The target is a KfrB domain-containing protein from Pseudomonas.

Target sequence: MKGYLPSVLMKPERSLKICVLNGSRQIEMVIDGQWVCLEVKPEAGLPRGIYQLADAKDPTQTRESAAYSSAIVHVNDRHVWQFSDDGIVKHARSLFKGEPKVGQPYDVSYEGGRGIAVDVPQQERAKHRVHTPESGLSLGR

Starting nanobody, numbered sequentially along the chain: QVQLVESGGGLVQAGGSLRLSCAASGFTLSDYSTYWYRQAPGKEREWVAAIILEVSSPEYADSVKGRFTISRDNAKNTVYLQMNSLKPEDTAVYYCYVYLGGEYWGQGTQVTVSA

All structures here were generated by a model, and every effect on binding was predicted from them rather than measured.

## Trial 1: D31Q

D31Q, in CDR1, outperformed the starting design in silico and became the reference. The aspartate had hydrogen-bonded to target Q61 but sat close to the like charge of target D58. Glutamine lost the Q61 bond, rested against D58 and kept the backbone hydrogen bond to target K90. Relief of charge repulsion probably explains the gain.

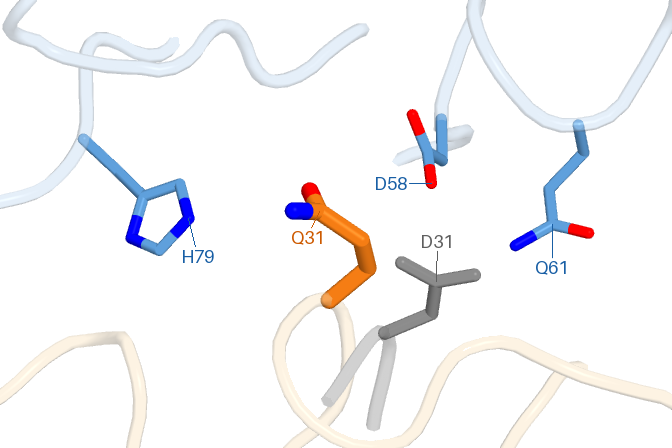
D31Q near target D58, Q61 and H79, with the old side chain gray, the new one orange and target residues blue. Only one of the repeated predictions is pictured each time, with dashes for its possible hydrogen bonds; the discussion ignores those that don't recur across predictions.

## Trial 2: Y35K

Y35K, also in CDR1, underperformed the reference in silico by a wide margin. The tyrosine had lain against target loop residues P12 and E13 and hydrogen-bonded to the E13 backbone. With lysine, no reliable pose emerged. A flexible, charged chain is probably a poor substitute for a ring against proline, even with a glutamate nearby.

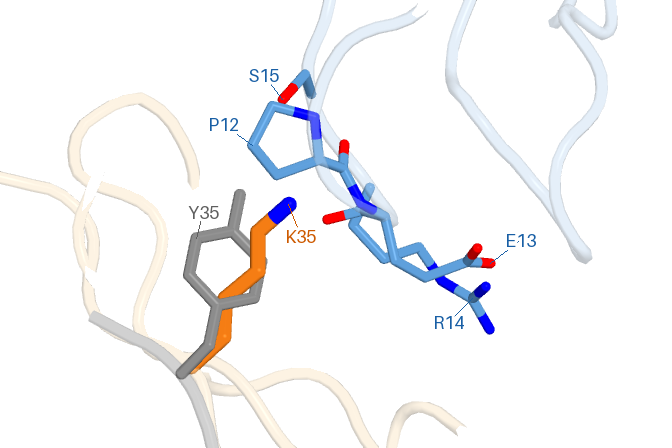
Y35K laid onto the earlier pose, near target P12, E13 and R14.

## Trial 3: S30F+S56R

In silico, S30F+S56R greatly underperformed the reference. Binder S30 in CDR1 had only grazed target H79, while S56 in CDR2 hydrogen-bonded to target D77. The variant could not be placed with confidence. Either bulky replacement may have crowded a site that had held a serine, but their effects could not be separated.

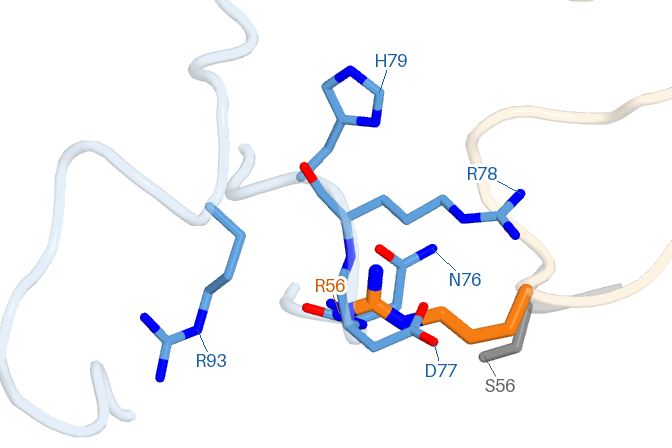
S56R laid onto the earlier pose, near target N76, D77 and R78.

## Trial 4: Y32F+Y35Q

The CDR1 pair Y32F+Y35Q heavily underperformed in silico. Binder Y32 had only brushed target D58, Q61 and K90, whereas Y35 had been seated on target P12 and E13. The variant's binding mode was uncertain. Losing the ring at 35 would fit the lysine result, although a contribution from Y32F could not be excluded.

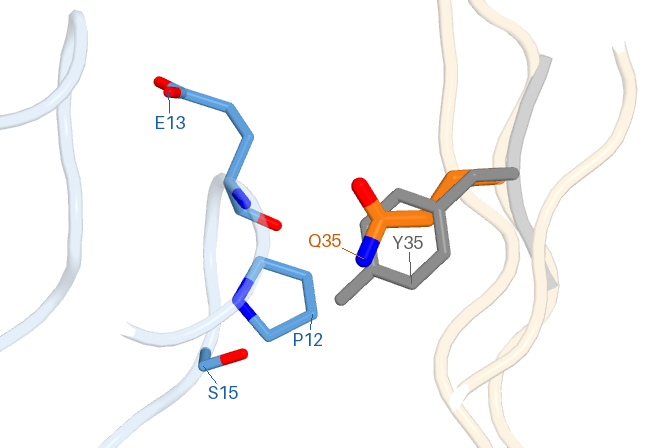
Y35Q laid onto the earlier pose, near target P12, E13 and S15.

## Trial 5: Y35W

Y35W outperformed the reference in silico by a large margin and was carried forward. Tryptophan gave up the tyrosine's packing against target E13 but kept the P12 contact and the hydrogen bond to the E13 backbone. In CDR2, binder E54 gained a hydrogen bond to the backbone of target L16, and V55 reached target M29. The indole offers a broad face and a hydrogen-bond donor, which probably suit this loop and may have seated CDR2 better.

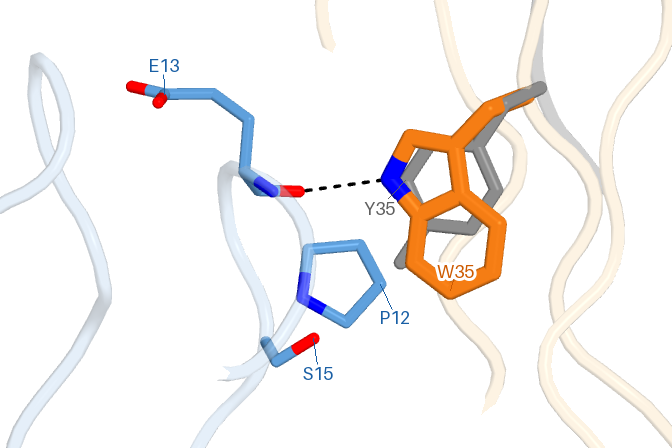
Y35W beside target P12, E13 and S15.

## Trial 6: Y99V+E103D

With Y99V+E103D in CDR3, the design strongly underperformed in silico. Binder Y99 had hydrogen-bonded to target K11 and D55 and pressed against K11, P12 and A54; valine merely skimmed P12. Binder E103 had touched target P6, while aspartate found no lasting partner. Binder L53 also lost contact with target W81. Both side chains were probably too short, and neither could be blamed alone.

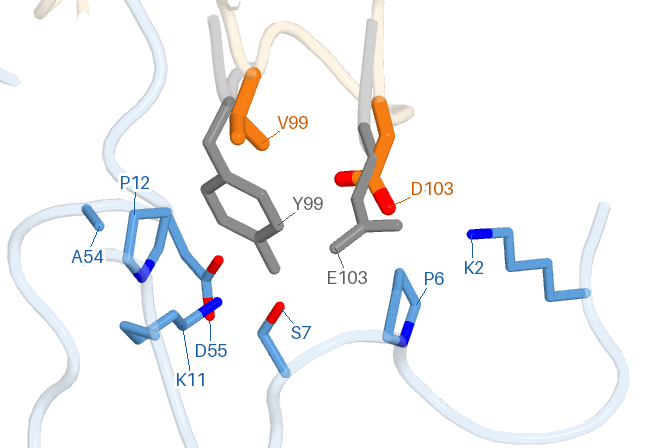
Y99V+E103D near target P6, K11, P12, A54 and D55.

## Trial 7: L53I+V55I

L53I+V55I, in CDR2, outperformed the reference in silico and replaced it. Like the leucine, binder I53 nestled against target H79, W81 and K90, with a backbone hydrogen bond to N76. Binder I55 kept the valine's contacts with target L16 and M29 but lost its backbone bond to R78, and binder E54 lost its bond to the L16 backbone. Isoleucine may fill these largely nonpolar strand surfaces more snugly, but the contacts did not explain the gain or show which mutation supplied it.

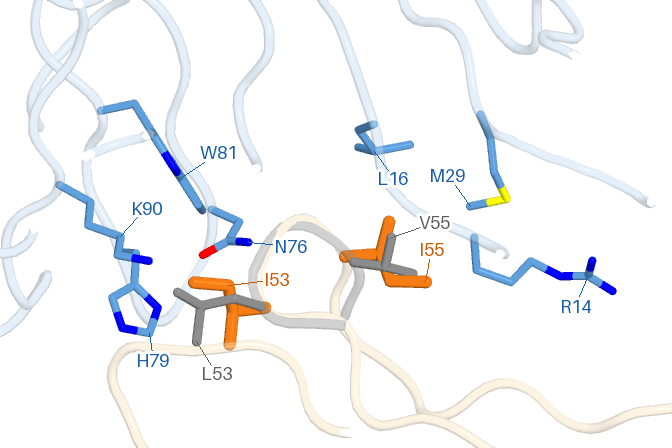
L53I+V55I among target L16, M29, H79, W81 and K90.

## Trial 8: F27H

The CDR1 mutation F27H underperformed in silico. Both rings made only glancing contact with target Q61, and the losses appeared nearby. Binder G26 and S30 lost their backbone hydrogen bonds to target Q61 and H79, respectively, and binder Q31 came away from target D58. This suggested that position 27 influences how CDR1 sits.

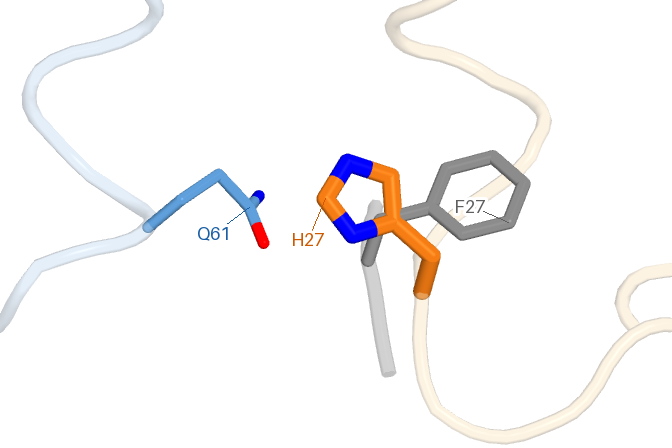
F27H beside target Q61.

## Trial 9: E54R

E54R, in CDR2, underperformed the reference severely in silico. The glutamate had been tucked against target L16, L53 and W81, with its backbone hydrogen-bonded to target H74 and N76. Arginine yielded no dependable pose. The glutamate had formed no salt bridge, so arginine's extra bulk in this niche may have mattered as much as its opposite charge.

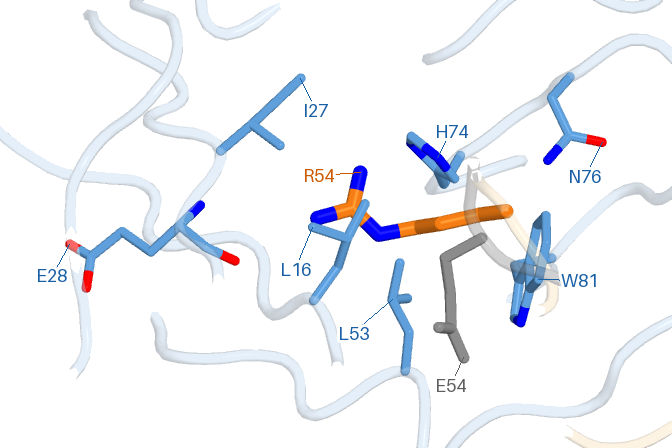
E54R laid onto the earlier pose, near target L16, L53, N76 and W81.

## Trial 10: Y32R+Y99D

Y32R+Y99D markedly underperformed in silico. Binder Y32 had leaned on target D58 and K90, but arginine held no stable contact. Aspartate at 99 lost the tyrosine's hydrogen bonds to target K11 and D55 and scarcely reached P12. Binder E54 gained a bond to the target A54 backbone, while G26, S30 and Q31 lost contacts. Repulsion between arginine and target K90, or the missing ring at 99, could each have contributed.

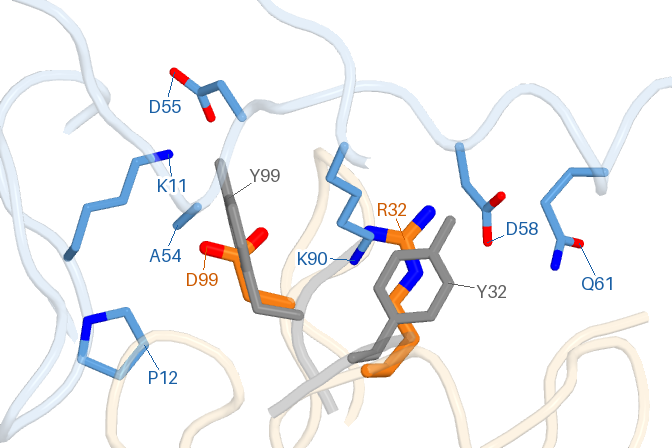
Y32R+Y99D near target K11, P12, D55, D58 and K90.

## Trial 11: F27I

F27I performed about level with the reference in silico and was not kept. Isoleucine, like phenylalanine, hardly met target Q61, and the neighboring contacts survived. Together with F27H, this suggested that hydrophobic character mattered more than a ring for supporting CDR1 in this reference.

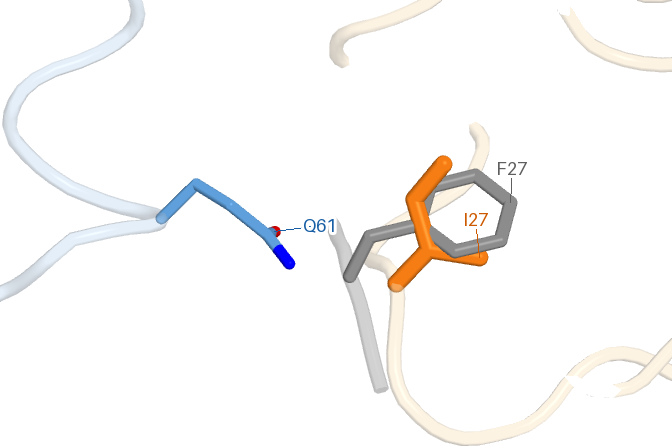
F27I beside target Q61.

## Trial 12: Y32Q

In silico, Y32Q roughly matched the reference, which stayed in place. Glutamine exchanged the tyrosine's packing against target D58 and K90 for hydrogen bonds to both. CDR1's backbone bond to target Q61 moved from G26 to T28, and binder Q31 reached target A92 while S30 released H79. Binder E54 traded its bond to target H74 for one to the A54 backbone. The gains and losses apparently cancelled.

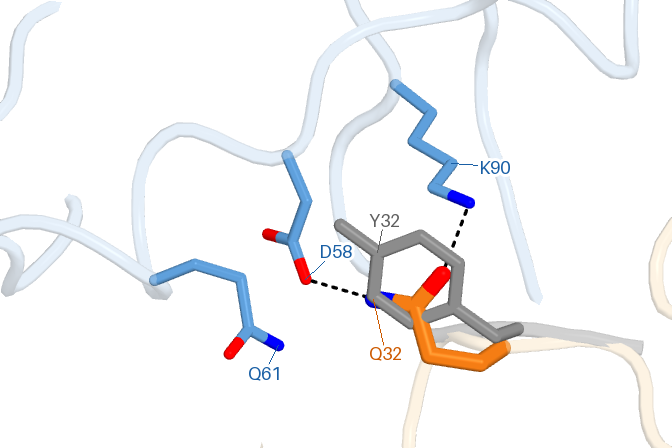
Y32Q near target D58, Q61 and K90.

## Trial 13: E59D

Shortening a CDR2 side chain with E59D gave a design that underperformed in silico. Aspartate retained both the packing and the salt bridge with target R14. Binder E54 again exchanged target H74 for A54, as it had with Y32Q at no net cost. The contacts therefore gave no clear cause, though the shorter acid may meet R14 at a poorer angle.

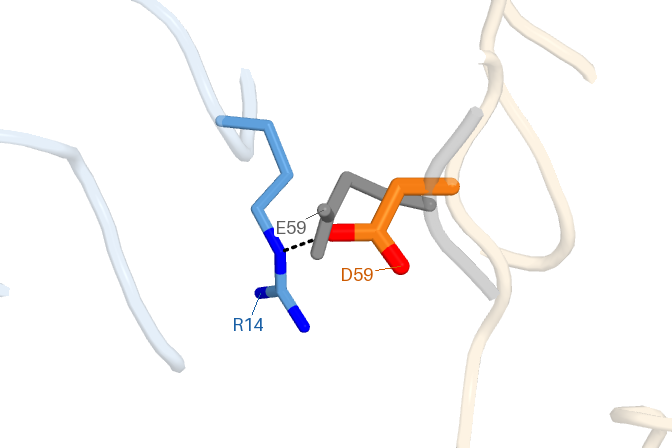
E59D beside target R14.

## Trial 14: E59H

E59H underperformed in silico, and by a long way. Histidine hydrogen-bonded to target R14 and lay against R14 and M29, but the salt bridge was gone. The pose shifted, and binder E54 lost its backbone bond to target H74. A largely neutral ring apparently could not replace the charge pairing.

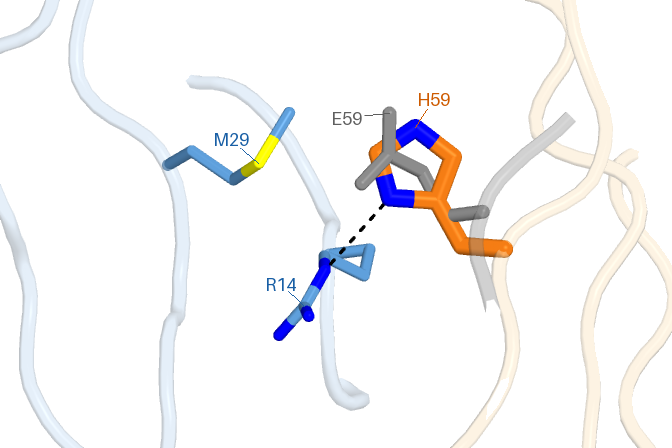
E59H beside target R14 and M29.

## Trial 15: I52M+Y97R

The combination I52M+Y97R substantially underperformed the reference in silico. Binder I52 in CDR2 had rested on target R14, and Y97 in CDR3 on target P12. No well-defined complex was predicted for the variant. Both mutations replaced fairly rigid packing groups with flexible chains, and one put a charge beside the proline, so either could have been responsible.

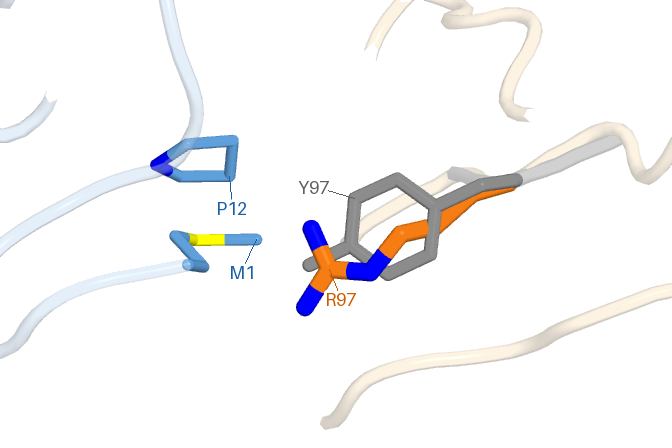
Y97R laid onto the earlier pose, near target M1 and P12.

## Trial 16: F27H+Y32E

F27H+Y32E outperformed the reference in silico, and both mutations were kept. Where the tyrosine had only packed, binder E32 formed a salt bridge with target K90, despite lying near the like charge of D58. Binder H27 now settled against target Q61, and CDR1's backbone bond to Q61 passed from G26 to T28. Binder S30 lost its bond to target H79, while Q31 gained contact with H79 and a hydrogen bond to the target A92 backbone.

Because F27H alone had underperformed, the gain probably depended on Y32E, whose charge pairing glutamine could not offer. Y32E was never tested alone, so histidine may have helped in the rearranged loop or simply been tolerated.

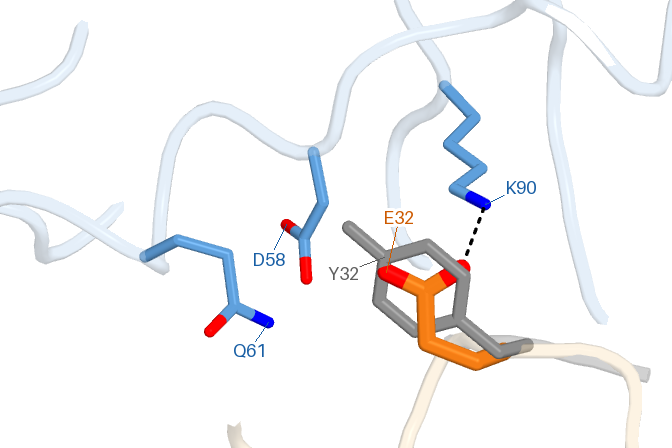
Y32E near target D58, Q61 and K90.

## Trial 17: E59G

E59G drastically underperformed in silico. Glycine removed the side chain that had packed and paired with target R14, and the model no longer settled on a pose. With the aspartate and histidine results, this suggested that R14 needs a partner with both negative charge and reach.

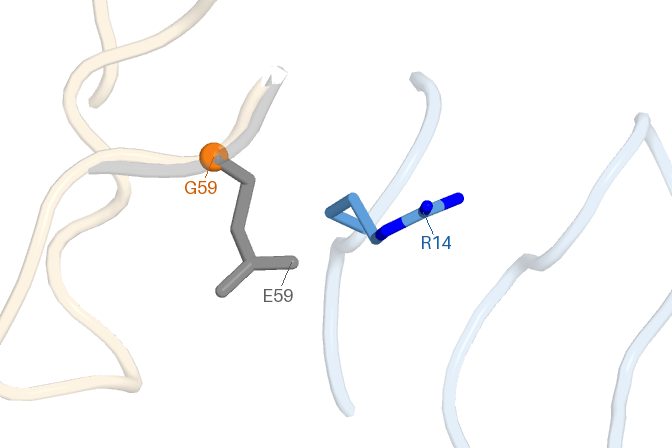
E59G laid onto the earlier pose, beside target R14.

## The final design and what the target favors

The best design came from trial 16 and carried F27H+D31Q+Y32E+Y35W+L53I+V55I. It far outperformed the starting nanobody in silico, with a confidently predicted interface.

Final sequence: QVQLVESGGGLVQAGGSLRLSCAASGHTLSQESTWWYRQAPGKEREWVAAIIIEISSPEYADSVKGRFTISRDNAKNTVYLQMNSLKPEDTAVYYCYVYLGGEYWGQGTQVTVSA

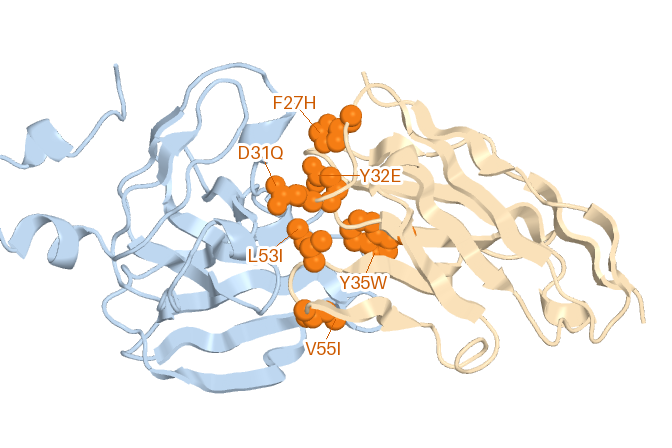
The final complex, with the target pale blue, the binder pale orange and the side chains that differ from the start as orange spheres.

The predictions favor aromatic side chains around target P12. Tryptophan did best at binder 35, where it also hydrogen-bonded to the target E13 backbone. Tyrosines at 97 and 99 completed the patch, with Y99 reaching target K11 and D55, although both were only ever replaced alongside other mutations. At target R14, the predictions favor glutamate at binder 59, with binder W47 and I52 packed nearby.

Across target L16, M29, H79 and W81, the favored CDR2 arrangement was isoleucines at 53 and 55 flanking E54, with backbone hydrogen bonds to target N76. Near target D58 and K90, the predictions favor neutral glutamine at binder 31 and glutamate at 32, the latter tested only with H27.

They argue against aspartate at binder 31, lysine at 35, arginine at 54, and shortening or neutralizing E59. On the weaker evidence of paired mutations, they also discourage removing the CDR3 tyrosines, enlarging S30 and S56 together, or placing arginine at 32.